Side-chain changes in a minibinder against an actinomycete SprT-like domain-containing protein

Target, an SprT-like domain-containing protein from Actinomycetes (possibly one domain of it): MKREEARVLARSLMDAAGLADWRFRFDHAKRRAGACTHSTRTISLSGPLTDLYDATTIRGVILHEIAHALVGPAHGHDAAWKRAARALGAPDSARLSSSLPAPDAPWVGTCPRCGAKRRLYRAPRRVSSCGMCSRAFDPALILTWEHRGKAASPGRVYERELAALRR

Starting design, a minibinder of 78 residues: MDFEKLRSLAQSEEQRELVDEFEAIVKSGKPYDEKIEEKLFEKFYKARERSDNEDFFVSLGIAMFQYFEEQGEKAANQ

Here is the predicted structure of the unmutated complex.
Amino acid sequence: MKREEARVLARSLMDAAGLADWRFRFDHAKRRAGACTHSTRTISLSGPLTDLYDATTIRGVILHEIAHALVGPAHGHDAAWKRAARALGAPDSARLSSSLPAPDAPWVGTCPRCGAKRRLYRAPRRVSSCGMCSRAFDPALILTWEHRGKAASPGRVYERELAALRR
Amino acid sequence: MDFEKLRSLAQSEEQRELVDEFEAIVKSGKPYDEKIEEKLFEKFYKARERSDNEDFFVSLGIAMFQYFEEQGEKAANQ
């Protein structure tokens, strides 16, 4: 995408998002397509990657960074960020940041409704429900867990809690 | 919240109806209900697929997100 076109698009989307007082700039990053810097209220795009990507991809990157600006610096790619991304029409996965090999996080929890994934290094200690579908705990949205790609129980304490919540 | 600004960006009856439904939810003063949020966002995404009016959908999407985040936080803190 031409950088001038990407700048016009970014300014338009940022204004529509209520970020009129935020700055936009290009940077020289070669692996990170965009950034949101809360301390300077700045959204940036990689100049080099903008040159390579199409308008659809660059729009998705801009909306991704706008989602970070909307939820604030205390949020990564968590449930709050994903809700913002969905509302904006950005990819609600950390797709560009998830293109790197994930650290070996053998526990993967999956929402039965939306398929969102949560990754843990250790077995989950508590039953939890999908924060993407609901902010409140919902027994219908309880995550299902795999260990190293196979269905696995997190343990007896977890299973007792799960049985109690389903009664 | 500026529902008249949102209506001014609407380009179809479907888009105007989304604003009307959102306004009715906001003005109802009812406690947060995730099913109401889910239904409204489902209509929003369907309408968005059928339109190129990005200014409207970005603006409405932000307003809906901010409202339901605030309401969800209030409900969680009680």

The site is a mostly helical surface of the target, where the nonpolar residues A16, A17, V71, A84, A87 and L88 sit alongside R59, R83 and R86. The starting design meets it with helices 3 and 4. Binder F41, V58, I62 and F65 cover the nonpolar part, while binder E54 and E69 form salt bridges with target R59 and R83. Further polar contacts reach target R113, S134 and R135.

All structures and effects on binding here are computed predictions, not measurements. Each variant is made from the best design so far and compared with it.

G72R replaces a glycine in binder helix 4 that only grazes target R135. The calculation strongly favors the change, and it is carried forward. The new arginine packs against target R83, although this brings like charges close together. Meanwhile binder Y32 and E37 lose their polar contacts with target R135, and binder E34 stops packing on target S134. The added packing may outweigh the repulsion, and arginine also suits a helix better than glycine, but the contacts do not fully explain so large a gain.

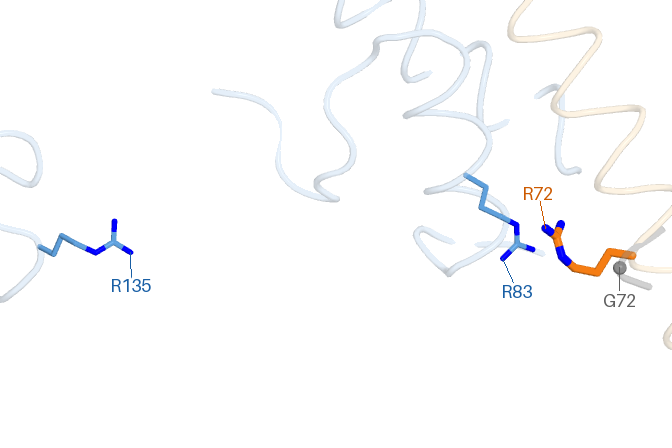
Binder change G72R beside target R83 and R135, with the old residue in gray, the new one in orange and the target's residues in blue. Only one of the repeated predictions is pictured each time, with dashes for its possible hydrogen bonds; the description keeps to bonds found in a majority of the models.

G61Y puts a large aromatic side chain on binder helix 4, where the glycine makes only faint contact with target A87. This variant is strongly disfavored. It has no reliable modelled pose, so its contacts cannot be read. One possibility is that the helix lies too close to the target here to take a ring comfortably.

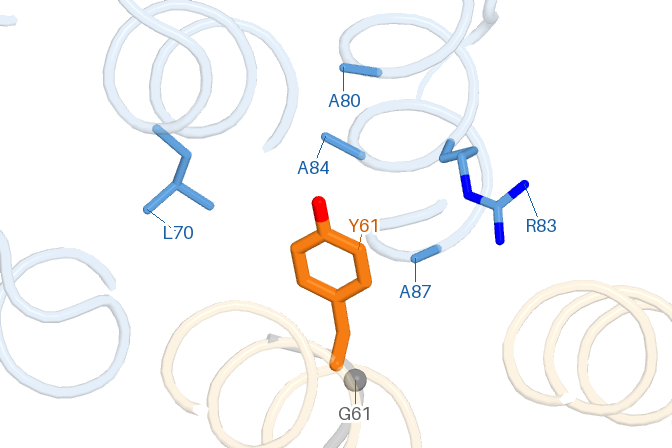
Binder change G61Y, shown with target L70, A80, R83, A84 and A87.

Binder F65, a turn further along helix 4, rests against target V71, R83 and A84, and F65A cuts it back to a methyl group. The calculation disfavors this by a wide margin and cannot place the binder with confidence. Removing the ring probably takes away packing surface that helps seat the helix.

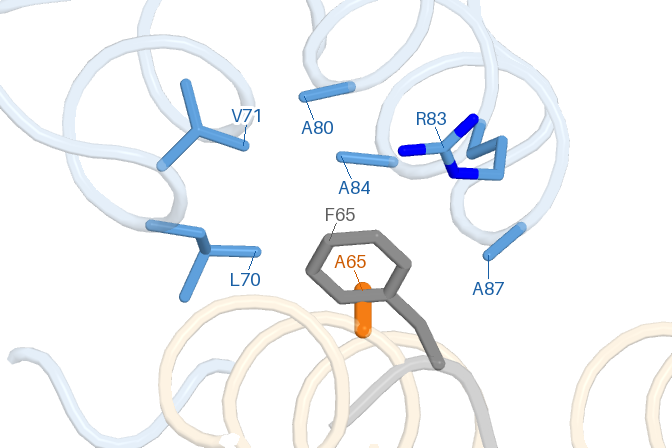
Binder change F65A among target L70, V71, A80, R83, A84 and A87.

F65H exchanges the same phenyl ring, with its contacts to target V71, R83 and A84, for a smaller and more polar ring. The result is disfavored by the calculation. Histidine still lies against target R83 and A84 and also reaches A87, but it loses V71. It seems to supply some of the flat shape of phenylalanine while matching the nonpolar surroundings less well.

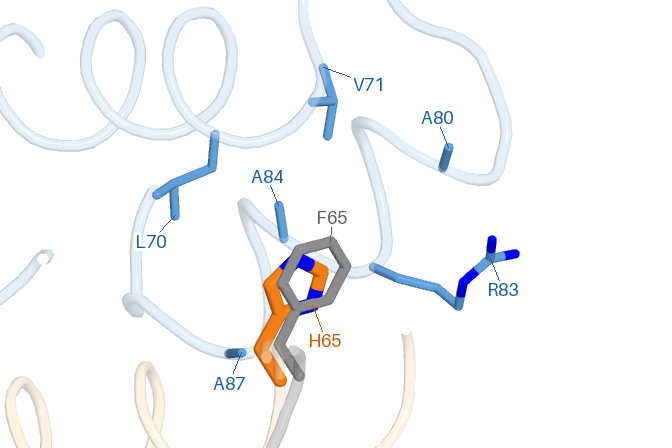
F65H on the binder, with nearby target residues including V71, R83, A84 and A87.

With F65L, a branched aliphatic side chain takes the place of the binder ring that covers target V71, R83 and A84. The change is heavily disfavored, and no dependable pose emerges. Since leucine is also hydrophobic, the likely lesson is that the reach and flatness of the ring matter as well as its nonpolar character.

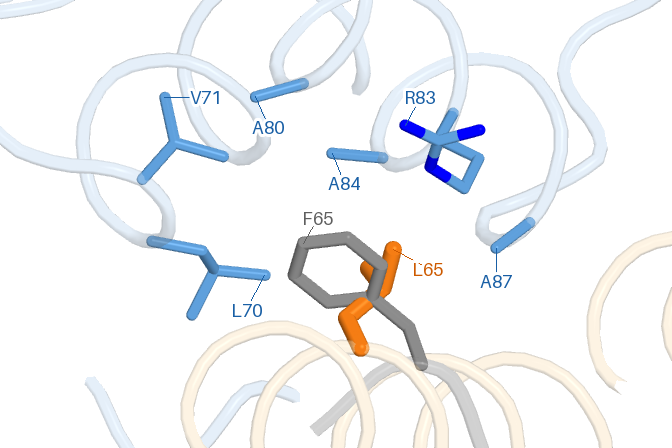
F65L on the binder, facing the target surface around V71, R83 and A84.

G61Q introduces a flexible polar side chain at the binder glycine that skims target A87. The calculation strongly disfavors it, and G61 stays. The binder's placement is too uncertain to assign contacts. Crowding would account for both this result and the tyrosine one, as the two side chains differ in shape but both add considerable volume.

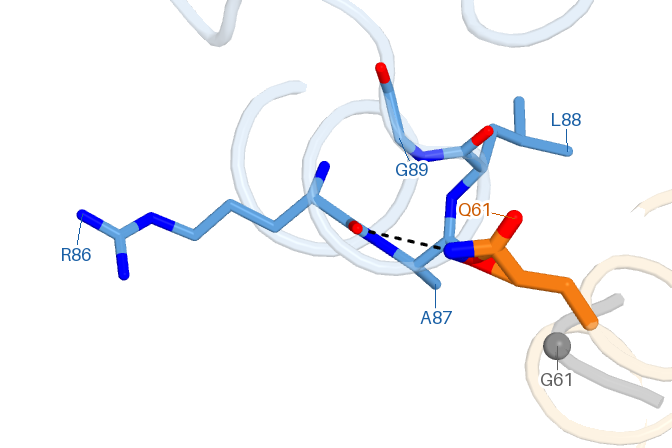
Binder change G61Q, shown with target R86, A87, L88 and G89.

In binder helix 3, F41 leans on target A87, and F41L swaps its ring for a shorter nonpolar group. This variant is disfavored relative to the best design so far. Leucine keeps no consistent contact with the target, which suggests that it falls short of the small alanine side chain that phenylalanine reaches.

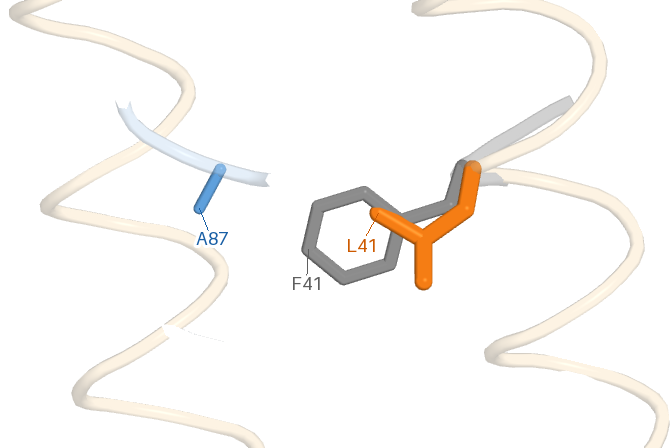
Binder change F41L next to target A87.

I62W enlarges a residue of binder helix 4 that sits against target A17 and L88. The calculation has no clear preference, so isoleucine is retained. Tryptophan keeps target A17 and trades L88 for G18 and L70, while binder R48 gains a hydrogen bond to the backbone of target R86. The position apparently has room for a large ring but draws no net benefit from it.

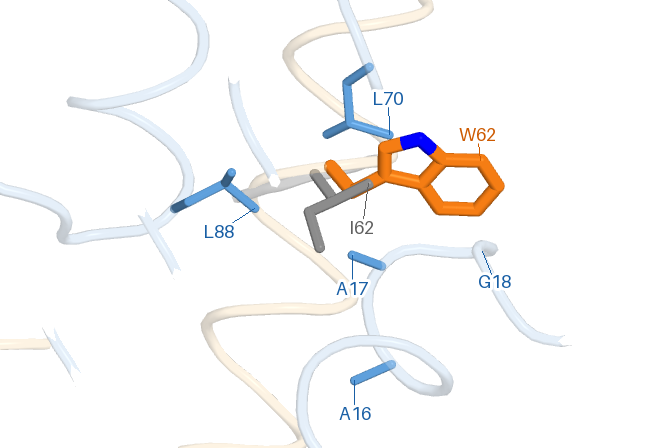
I62W on the binder, with target A16, A17, G18, L70 and L88.

F65V places a short, beta-branched side chain where the binder's phenylalanine meets target V71, R83 and A84. It is strongly disfavored by the calculation, which yields no trustworthy pose. Valine probably cannot span the surface that the ring covers, and it is also a poorer helix former. Among the replacements at this position, only the aromatic histidine preserves a defined complex.

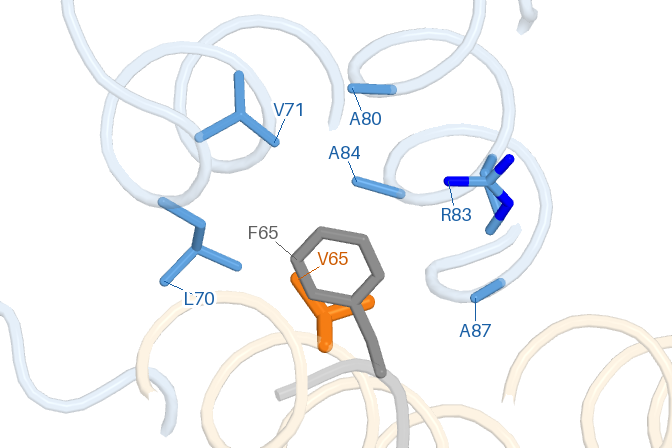
Binder change F65V, with target residues including L70, V71, R83 and A84.

Binder D55, in helix 4, hardly makes contact with target S12, and D55I turns it from charged to nonpolar. The calculation favors this by a large margin, and I55 joins R72 in the best design so far. Isoleucine packs against target S12 and A16. Nearby, binder E54 gains contact with target L13 and binder V58 with target A17, and binder R48 adds a hydrogen bond to the backbone of target R86. A plausible reason is that these small target residues are easily covered by a hydrophobic group, whereas a carboxylate is costly to strip of water.

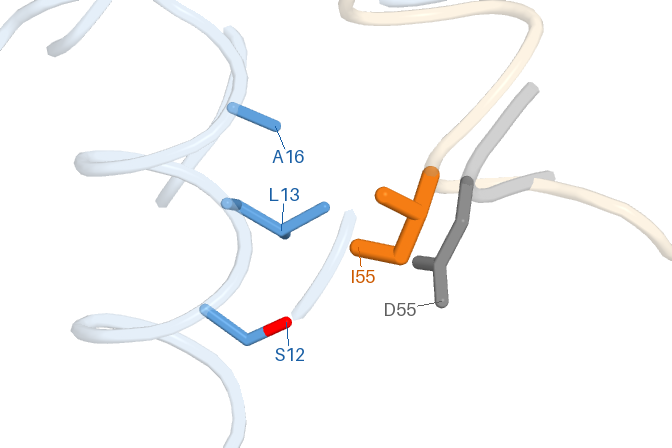
Binder change D55I beside target S12, L13 and A16.

F41Y adds a hydroxyl to the binder ring that rests on target A87. The variant is strongly disfavored and is set aside. Tyrosine still packs against A87, and binder Y45 even gains a hydrogen bond to the backbone of target R86, so the contacts do not explain the loss.

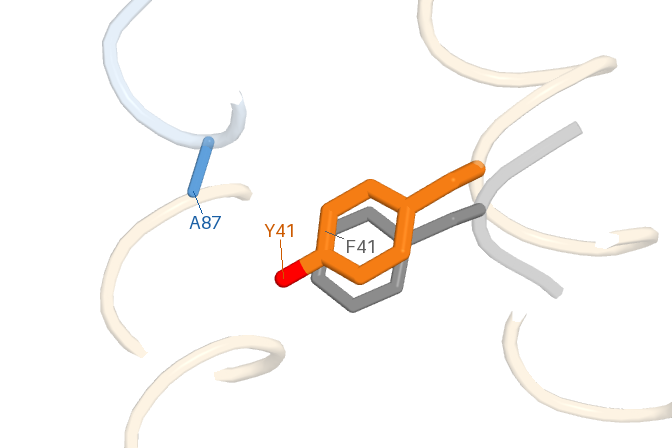
Binder change F41Y next to target A87.

R72Q replaces the binder arginine that lies against target R83 with a shorter, neutral side chain, removing the pairing of like charges. The calculation comes out heavily against it, and R72 remains. Glutamine scarcely reaches R83, and a hydrogen bond from binder R48 moves from the backbone of target R86 to that of L88. Glycine and glutamine both lack the packing on R83, so that contact appears to be worth more than the repulsion costs. Helix stability alone is an unlikely explanation, because glutamine also suits a helix.

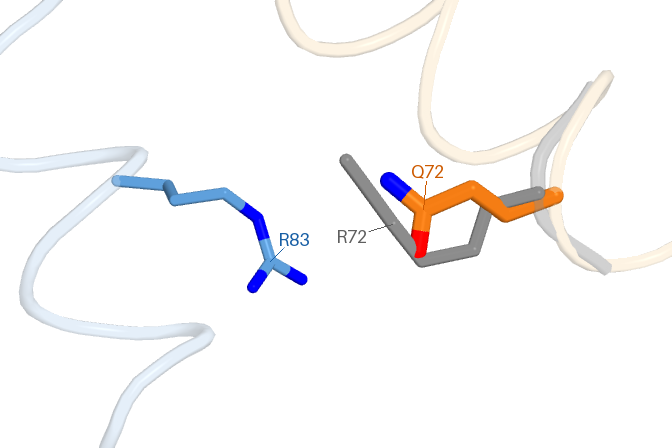
Binder change R72Q beside target R83, with the old binder laid onto the new pose.

In the best design so far, binder I62 touches target A17, L70 and L88. I62L moves the branch point of the side chain without altering its size, and is neither favored nor disfavored. Leucine holds on to A17 and L70 and gives up L88, suggesting that this last contact contributes little. The change is not kept.

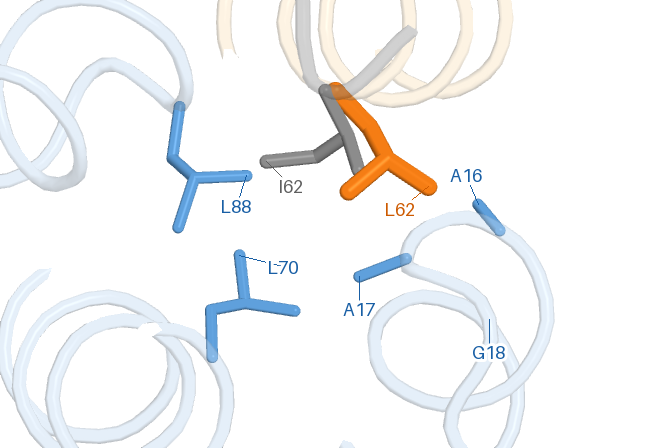
I62L on the binder, with target A16, A17, G18, L70 and L88.

I62S substitutes a small polar residue for the same binder isoleucine, packed against target A17, L70 and L88. This change is favored by the calculation and is carried forward with I55 and R72. Serine packs only on target A17, while binder F65 now extends its contacts to target L70. A smaller residue may let the neighboring ring settle more fully, which would also fit the lack of gain from leucine or tryptophan.

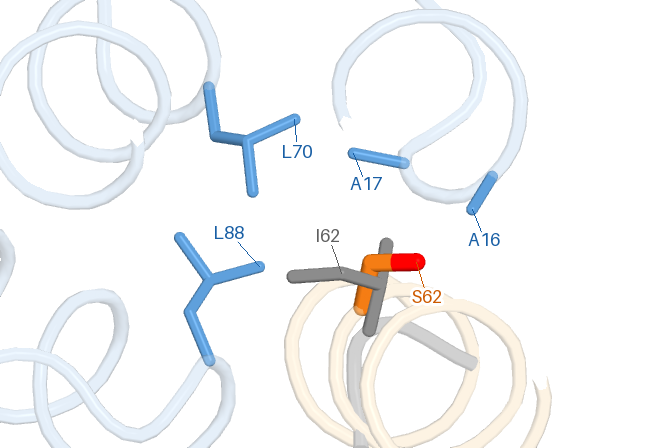
Binder change I62S among target A16, A17, L70 and L88.

Y45R puts a positive charge on binder helix 3, where the tyrosine lies along target R86. The calculation rates the two designs about equally, and Y45 is retained. Arginine finds no lasting contact with the target, so the tyrosine's packing is probably a minor part of the predicted binding.

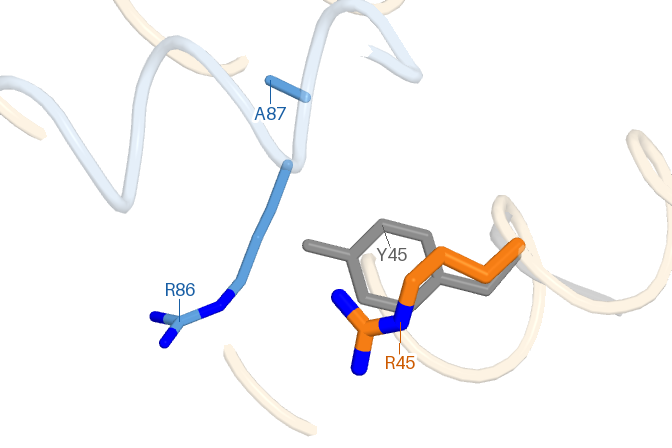
Binder change Y45R beside target R86 and A87.

F41Y is now made in the design that carries S62, where binder F41 still rests on target A87. Here it is neither favored nor disfavored, and phenylalanine stays. Tyrosine again keeps the contact with A87. The same change is strongly disfavored alongside I62, so its effect seems to depend on the rest of the interface, although the contacts do not show how.

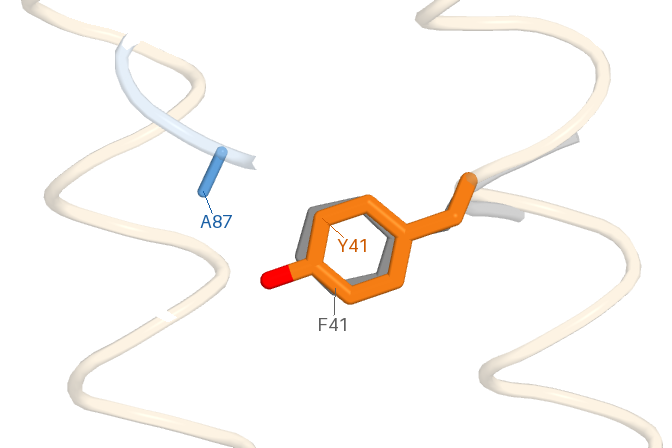
F41Y in the binder carrying S62, shown with target A87.

G61M brings a long, flexible, nonpolar side chain to the binder glycine that lightly brushes target A87. The calculation strongly disfavors the variant. Methionine nonetheless packs against target L70, A84, A87 and L88. Binder Y45 also gains contact with target A87, binder V58 reaches target L88, and binder S62 forms a hydrogen bond to the backbone of target A17. These additions do not account for the loss. Taken with tyrosine and glutamine, the result suggests that bulk at position 61 disturbs the close approach of the helix, whatever its chemistry.

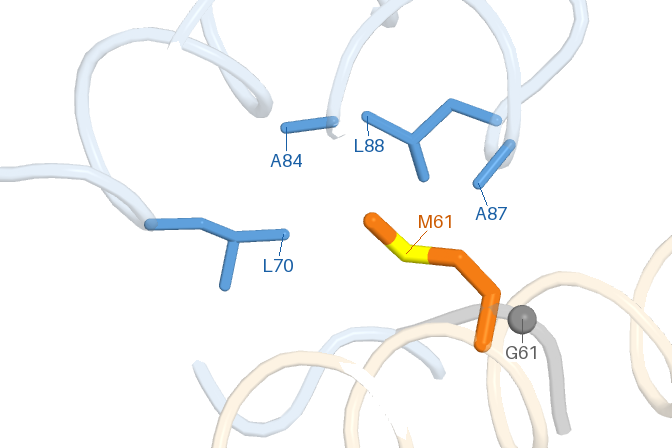
Binder change G61M among target L70, A84, A87 and L88.

The best design overall carries D55I, I62S and G72R, and the calculation strongly favors it over the start. Its sequence is: MDFEKLRSLAQSEEQRELVDEFEAIVKSGKPYDEKIEEKLFEKFYKARERSDNEIFFVSLGSAMFQYFEEQREKAANQ

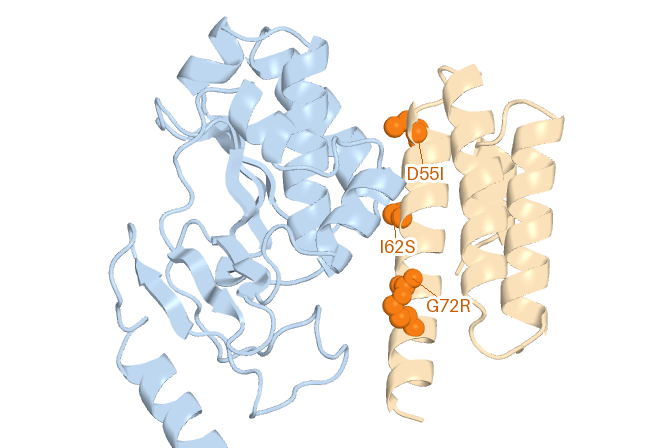
The whole final complex, with the target in pale blue, the binder in pale orange and the side chains that differ from the start as orange spheres.

The final interface is predicted with confidence, and binder helix 4 carries most of it. Toward one end, the predictions favor nonpolar cover for the target's small residues, with binder I55 on target S12 and A16 doing far better than aspartate. In the middle they favor glycine at binder position 61, a small serine at 62, and phenylalanine at 65 spread over target L70, V71, R83 and A84. Larger nonpolar residues are tolerated at 62 but do less well than serine. Toward the other end they favor an arginine at 72, long enough to pack on target R83 despite the shared charge. On binder helix 3, phenylalanine at 41 is the most dependable partner for target A87, while position 45 accepts either tyrosine or arginine.

Other modelled contacts come from positions that are never varied, so their importance is untested. Binder E54 and E69 form salt bridges with target R59 and R83, and binder V58 covers target A16 and A17. Binder R48 forms hydrogen bonds to the target backbone at R86 and A87, and binder S59 does so at A16.

The predictions argue against bulky side chains at binder position 61, against giving up the phenyl ring at 65, and against glycine or glutamine at 72. At 41 they disfavor leucine and find tyrosine neutral at best. Overall they favor a helix that lies close to this alanine-rich surface with side chains sized to fit it, and added contacts alone do not reliably improve a design.